The target is a Cof-like hydrolase from Collinsella, with this sequence: MDTIFSHIKAVFCDIDGTLLTSQHTVSPRTVAAIRALRERGVLFGLCTGRDAHATEAMYKLWGIEGLVDVMVGCGGAEVIDRAHDINELSYPLPGETIARICKHMADLPATPVCPRDGVFYVPESNACVEHLSRVDGVPYQVVDFAEFLREPQPKVMFTMAPEVMPRVIERASTFADDTVKAAALQTTQRLYEFMDPRVSKTRGLVRVAELNDMELQNICVFGDADNDTCMVADAGVGVAMANGSDATRAAADFVTASNDKDGIAIFIEEHLL

Its site combines an N-terminal loop (D2 to H7), the helical residues L216 and Q217, the stretches V232 to G238 and A250 to F254, and H271.

The starting design is a 74-residue minibinder: MSSLERVKQILADMYGPEILRDLGFLRRAEIDGDNVTVYYYKPEGMPYYRLILKWLRRALRREGYRLEVREIER

The predicted pose of the binder on its target:
């Protein structure tokens, strides 16, 4: 380990475009690097937009079963730390806020989706919901939203055909609920999301740091997309993948090789081992 | 303790004591209220000295200080 990184006690990775190759695998070299880190007493975790339970379901396939000490899911809203018996959801949207968002969006051909505990909860089944479920590998369940939204949910997403997205963006920009702030952003060509503006990957990492008697400055992170920019800027060491966005690369302390060229493993081997 | 030694210790408290080995390029510091000025020369063979200056700004900000850096000739 390089002496300037001796303060690093934990490493966190984004999943899509970072830990996963373009073939949706974790390379054996990356697994070996993570294992070597953990043998030195460094925590390894994931920091992802994906639901934590849906993510855990993939560990065996990705070859990382038993290697993940802590999980930050749902873009920072979920923290799973099994060593401390923690399974937390922070800053959920109130169900009435989600209901108002759904009403605001109702005349668009876009279907609301509430992810929770490895399931997509939807008011109806249709081709867009089926597509989302298949692509993400997450089962869906049709529920009565009048009953379902009596409880808060982590976020609400809208799935649609890609040509609908410009109308969704414009309609979302006119949502006027100043008493409950909802951050809204497009996450894929087919997915537009609303969540509490306090939710961020950085906030999730701060919570993990508190639980593990460390500070954000003790954390090294790897990321690629625009939703990684905050954690890459804010962590003790921020590492962008070469395939990352301009914003995330500009915010990083280092740029490593791409997700398809073992960028995580290369950085760990050169600096952290 | 000189102002420079205090500034270096603030950095080491946040980033670990091993960082002290890499701080020879910091030459002088002046602390005036909440303002800290650090004078440095650009080191040869240390391509990440800008990262250390970035970390110094974060460490000083955590202690309530605002950092100004000034490059000087060796």
């Amino acid at each position: 380990m390089d002496t300037i990184f001796s303060h690093i006690k934990a490493v966190f990775c984004d999943i899509d475009g970072t830990l996963l190759t373009s073939q949706h695998t974790v390379s054996p070299r990356t697994v070996a690097a993570i294992r070597a880190l953990r043998e030195r007493g460094v925590l390894f975790g994931l920091c992802t937009g994906r639901d934590a339970h849906a993510t855990e379901a993939m560990y065996k396939l990705w070859g990382i079963e038993g290697l993940v000490d802590v999980m930050v899911g749902c873009g920072g809203a979920e923290v799973i730390d099994r060593a401390h018996d923690i399974n937390e959801l922070s800053y959920p949207l109130p169900g009435e806020t989600i209901a108002r968002i759904c009403k605001h969006m109702a005349d668009l051909p876009a279907t609301p989706v509430c992810p929770r505990d490895g399931v997509f909860y939807v008011p109806e089944s249709n081709a867009c919901v089926e597509h989302l479920s298949r692509v993400d590998g997450v089962p869906y369940q049709v529920v009565d939203f009048a009953e379902f939204l009596r409880e808060p949910q982590p976020k609400v997403m809208f799935t649609m055909a890609p040509e609908v997205m410009p109308r969704v963006i414009e309609r979302a920009s006119t949502f006027a609920d100043d008493t409950v702030k909802a951050a809204a952003l497009q996450t894929t060509q087919r997915l537009y999301e609303f969540m509490d503006p306090r939710v961020s990957k950085t906030r999730g990492l701060v919570r993990v740091a508190e639980l593990n008697d460390m500070e954000l400055q003790n954390i090294c992170v790897f990321g690629d997309a625009d939703n990684d920019t905050c954690m890459v800027a804010d962590a003790g060491v921020g590492v962008a993948m070469a395939n990352g966005s301009d914003a995330t690369r500009a915010a990083a302390d280092f740029v490593t090789a791409s997700n398809d060229k073992d960028g995580i493993a290369i950085f760990i081997e050169e600096h952290l081992l | 303790m000189s102002s420079l030694e205090r500034v270096k210790q603030i950095l080491a408290d946040m980033y670990g004591p091993e960082i002290l080995r890499d701080l020879g390029f910091l030459r002088r510091a002046e602390i005036d209220g909440d303002n800290v000025t650090v004078y440095y020369y650009k080191p040869e063979g240390m391509p990440y000295y800008r990262l250390i200056l970035k970390w110094l700004r974060r460490a000083l900000r955590r202690e309530g200080y605002r950092l100004e850096v000034r490059e000087i000739e060796r």

All structures and binding outcomes here are computed, not measured. Each mutant is made from, and compared with, the best design so far.

Q: Should the E18L, D22I, R58F mutant be considered a downgrade from the start?

A: No, it is predicted to be a lateral move, and is not kept. In binder helix 3, R58 hydrogen-bonds to the backbone of target A233 and A235, whereas F58 lies against L216, Q217, A235 and G236. Binder L18 touches target T3 instead of S6, and I22 only grazes target I4.

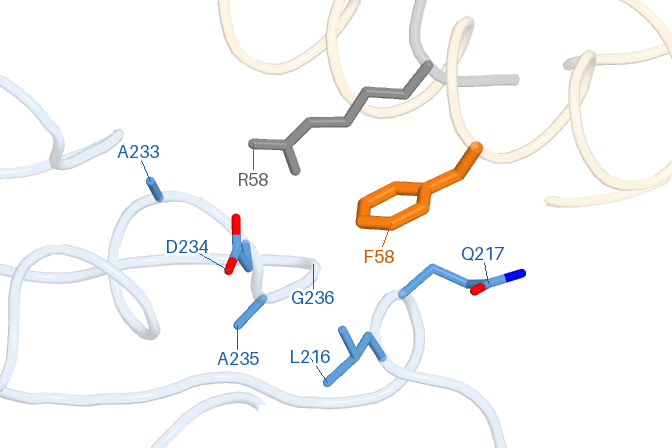
R58F, with the old side chain gray, the new one orange and target residues, including L216, Q217 and A235, blue. These views use one predicted model apiece and draw its polar contacts as dashes; the text follows the consensus of the predictions, so the two can differ.

Q: With L51K, W55Y and R58N, does the binder become less sticky?

A: Yes, far less sticky in the prediction, with no reliable bound structure. Originally, binder L51 rests on target D253 and F254, and binder W55 on target I4, F5 and H7. Making this face more polar may undo that packing.

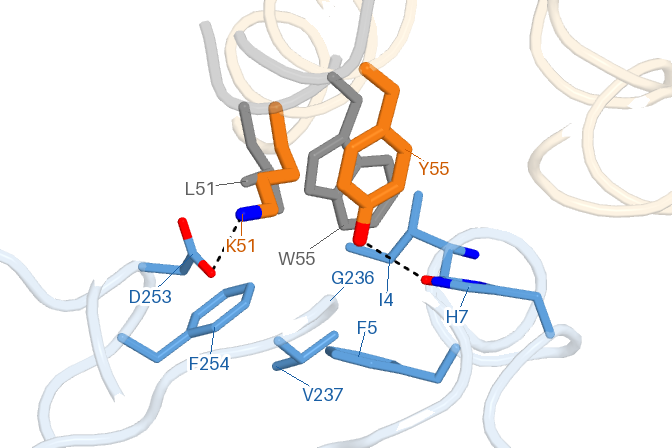
W55Y and L51K near target I4, F5, H7, D253 and F254.

Q: Does R58M strengthen, weaken or preserve binding?

A: It strengthens predicted binding and is carried forward. Methionine trades arginine's hydrogen bonds for packing against target L216, Q217 and G236, suggesting that this patch suits a nonpolar side chain. Binder K54 also gains a hydrogen bond to the target's A235 backbone.

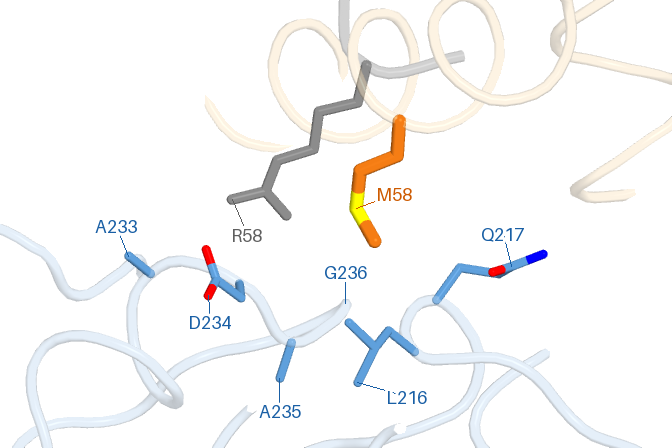
R58M near target L216, Q217, A235 and G236.

Q: Is M14R, M58R, V69L a downgrade from the best design so far?

A: Yes, a predicted downgrade. Binder R58 returns to backbone hydrogen bonding and gives up methionine's packing, a likely cost given the previous mutant. A salt bridge from binder R14 to target E215 does not compensate, and binder position 69 makes no lasting contact either way.

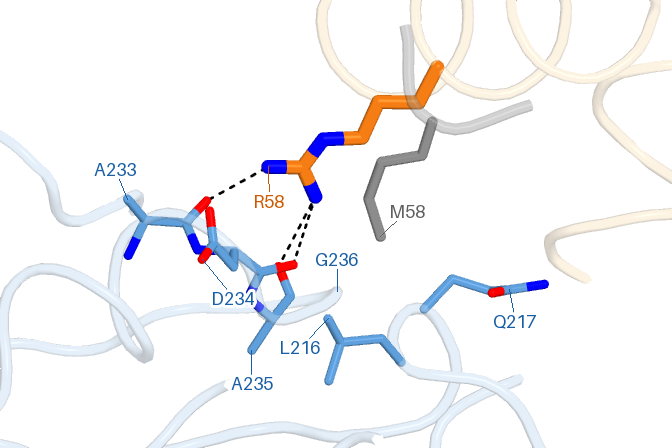
M58R beside target L216, Q217 and A233 to G236.

Q: Do Y15F, D22H and L51V make the binder less sticky?

A: No, it is predicted to become stickier, and all three are kept. Binder F15 holds target H7 and Q217 without a hydroxyl, and binder H22 reaches target I4. The smaller V51 keeps target D253 and F254 but leaves F5, which binder Y48 now touches while hydrogen-bonding to target H271. No single substitution can take the credit.

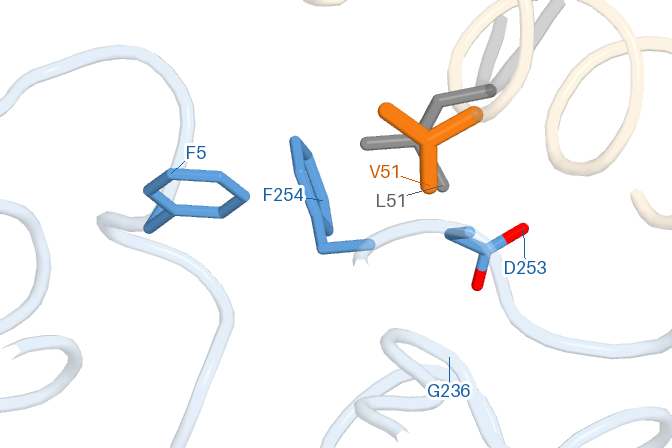
L51V with target F5, D253 and F254.

Q: What is the best estimate for M14K, R21F and V51A: stronger, weaker or unchanged binding?

A: Much weaker, by this prediction. Binder A51 loses target F254, and binder Y48 loses target F5 and H271, so alanine may be too small here. Binder K14 adds a salt bridge to target E215, while F21 finds no stable partner.

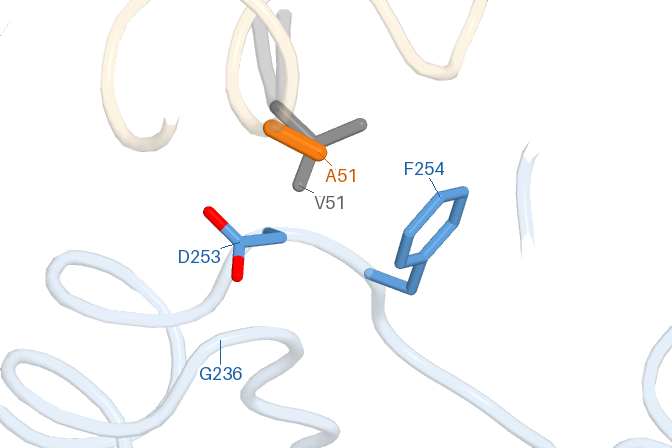
V51A with target G236, D253 and F254.

Q: Should F15S, V51K, W55L count as a downgrade?

A: Yes, a large predicted one, and the binder cannot be placed with confidence. Both binder rings that meet target H7 disappear, and a charge replaces the valine beside target F254. Any of these could contribute.

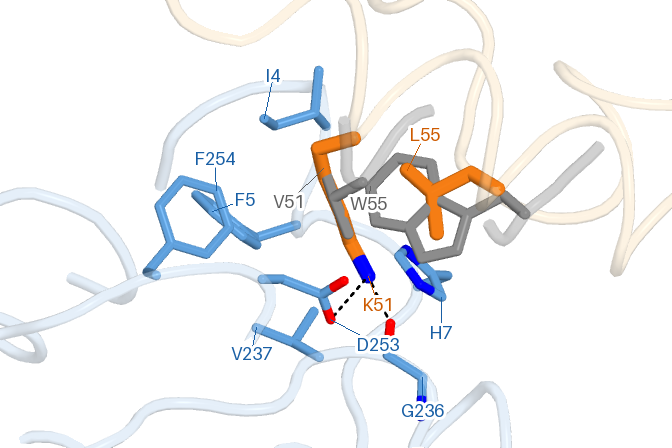
V51K and W55L near target I4, F5, H7 and F254.

Q: With E18N, R50H and V51K, is the binder less sticky?

A: Yes, it is predicted to be far less sticky, with no dependable binding arrangement. Beforehand, binder E18 hydrogen-bonds to target T3 and R50 has no regular partner. Every mutant with binder K51 has fared this way, suggesting that packing on target F254 matters more than offering D253 a positive charge, though lysine is never tested alone.

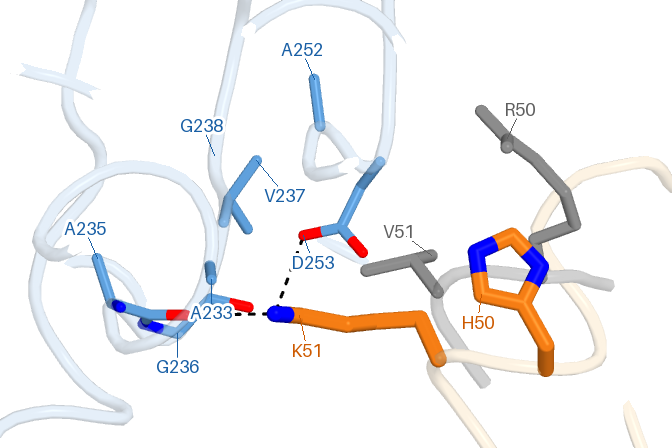
V51K and R50H near target G236, A252 and D253.

Q: Do L23A, M46N and M58F strengthen, weaken or preserve binding?

A: They strengthen it, as computed, and are carried forward. Binder M58 by now touches only target Q217, whereas the broad F58 ring also covers L216 and G236. Binder R50 gains a hydrogen bond to the target's A250 backbone, though Y48 loses its bond to target H271. Binder positions 23 and 46 make no lasting contact, so the ring is the likeliest cause, although it is not isolated.

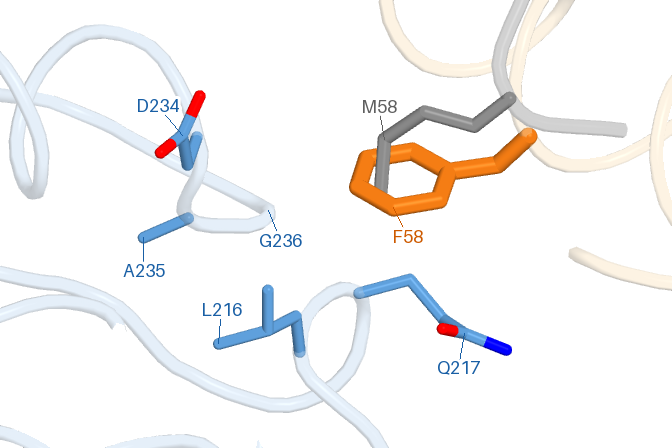
M58F with target L216, Q217 and G236.

Q: Is the E18N, H22N, W55Y mutant a step down?

A: No, it is essentially a sideways move in the prediction, and is not adopted. The asparagines let go of target T3 and I4. Binder Y55 keeps target H7 and V237 and hydrogen-bonds to the backbone of I4 instead of G236, so another aromatic hydrogen-bond donor seems able to serve.

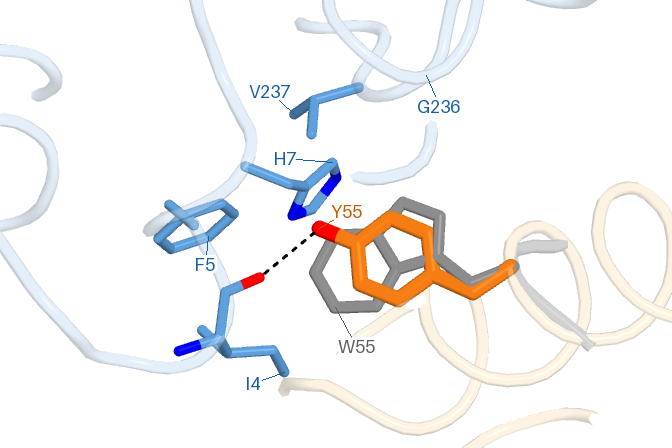
W55Y with target I4, H7, G236 and V237.

Q: Does the binder lose stickiness with E18L, P47W and F58L?

A: Yes, it is modelled as less sticky. Binder L58 retains target Q217 but loses L216 and G236, plausibly because leucine spans less surface than a ring. Binder L18 adds target D2, while the bulky W47 merely brushes target D253 and F254.

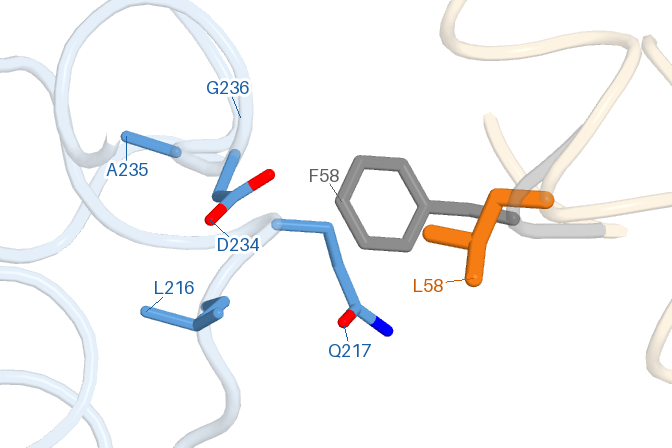
F58L beside target L216, Q217 and G236.

Q: Would Y48W, I52D and F58Y strengthen, weaken or preserve binding?

A: They greatly weaken predicted binding. Binder W48 keeps its packing but loses tyrosine's hydrogen bond to target D2, while Y58 trades target G236 for a bond to the D234 backbone. These modest shifts hardly explain the drop. Binder D52 may be costly because it puts a charge near the nonpolar target I4.

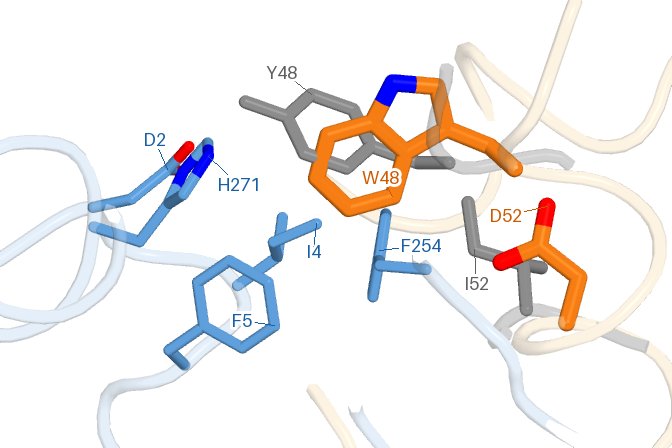
Y48W and I52D near target D2, I4, F5 and F254.

Q: Is F15H alone a downgrade?

A: Yes, a predicted downgrade. Histidine keeps target H7 but loses Q217, and binder F58 slips off target L216. The larger, less polar phenylalanine apparently supports packing beyond its own contacts.

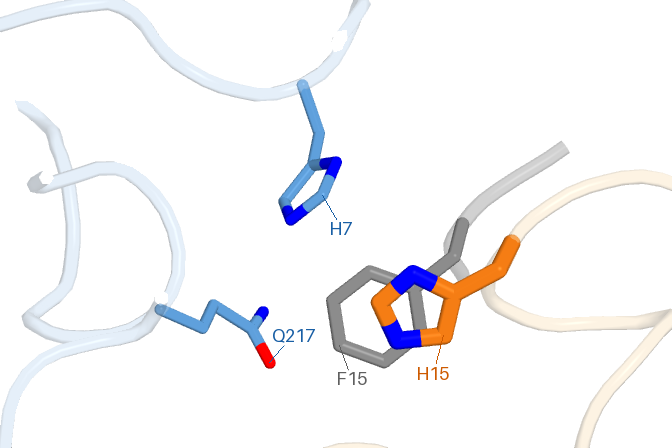
F15H with target H7 and Q217.

Q: With M14R, V51S and I52V, does stickiness fall?

A: Yes, it is expected to fall. Binder R14 exchanges packing on target Q217 for a salt bridge with E215. The small, polar S51 scarcely reaches target D253 and F254, and V52 loses a faint contact with target I4. Lost packing probably outweighs the new charge pair.

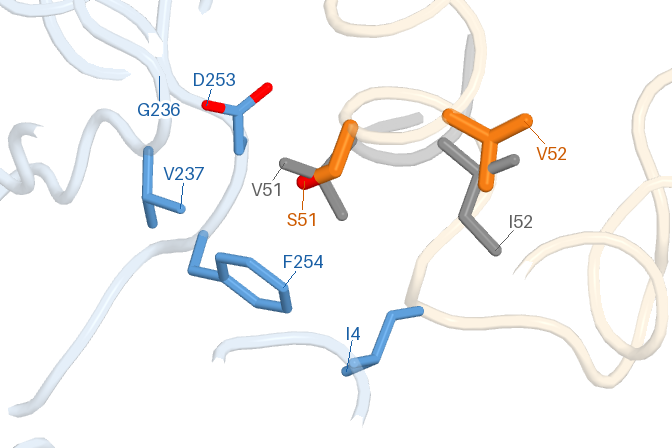
V51S and I52V near target I4, D253 and F254.

Q: Is binding stronger, weaker or preserved with F15H, E18D and K54E?

A: Far weaker, by this prediction, with no trustworthy bound structure. Binder K54 forms a salt bridge with target D253 and hydrogen-bonds to the backbone of V232, A233 and A235. Glutamate cannot donate those bonds and would probably repel D253, although F15H is already unfavorable alone.

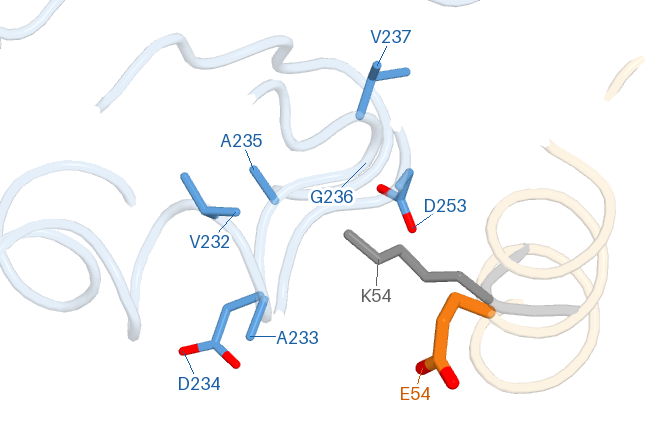
K54E, laid onto the earlier design's pose, near target V232, A233, A235 and D253.

Q: Should F15N, H22W, I52M be considered a downgrade?

A: Yes, a large predicted downgrade. Binder N15 hydrogen-bonds to target H7 but gives up the ring's packing on H7 and Q217, a likely cost given F15H. Binder W22 still meets target I4, and M52 has no lasting contact.

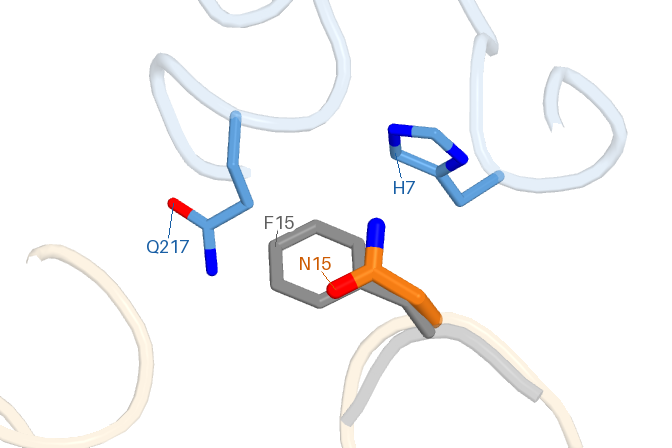
F15N beside target H7 and Q217.

The best design overall carries Y15F, D22H, L23A, M46N, L51V and R58F, and is predicted to bind far better than the start: MSSLERVKQILADMFGPEILRHAGFLRRAEIDGDNVTVYYYKPEGNPYYRVILKWLRFALRREGYRLEVREIER

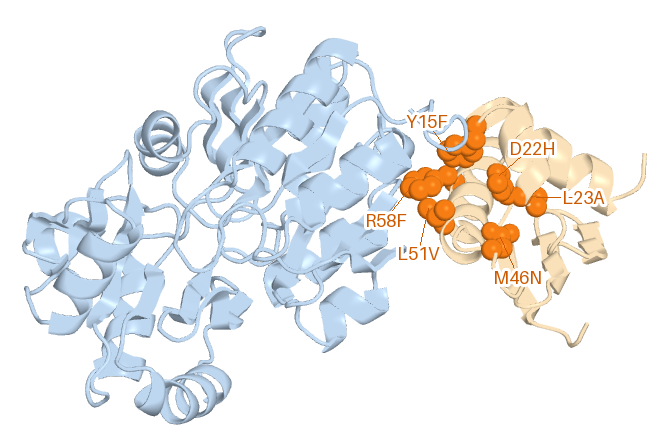
The final complex, with the target pale blue, the binder pale orange and side chains that differ from the start as orange spheres.

Against this target, the predictions favor an interface carried by binder helix 3. Phenylalanine at 58 covers target L216, Q217 and G236. Tryptophan at 55, or perhaps tyrosine, packs against the target's N-terminal loop and donates a backbone hydrogen bond. Lysine at 54 pairs with target D253 and nearby backbone oxygens, a compact nonpolar valine at 51 meets target F254, and tyrosine at 48 spans target D2, I4, F5 and F254. From helix 1, phenylalanine at 15 bridges target H7 and Q217.

The predictions disfavor smaller polar residues at binder position 15 and arginine at 58. On the less certain evidence of combined substitutions, they also argue against lysine, alanine or serine at 51, acids at 52 or 54, leucine at 58, and counting on a salt bridge from 14 to make up for lost packing.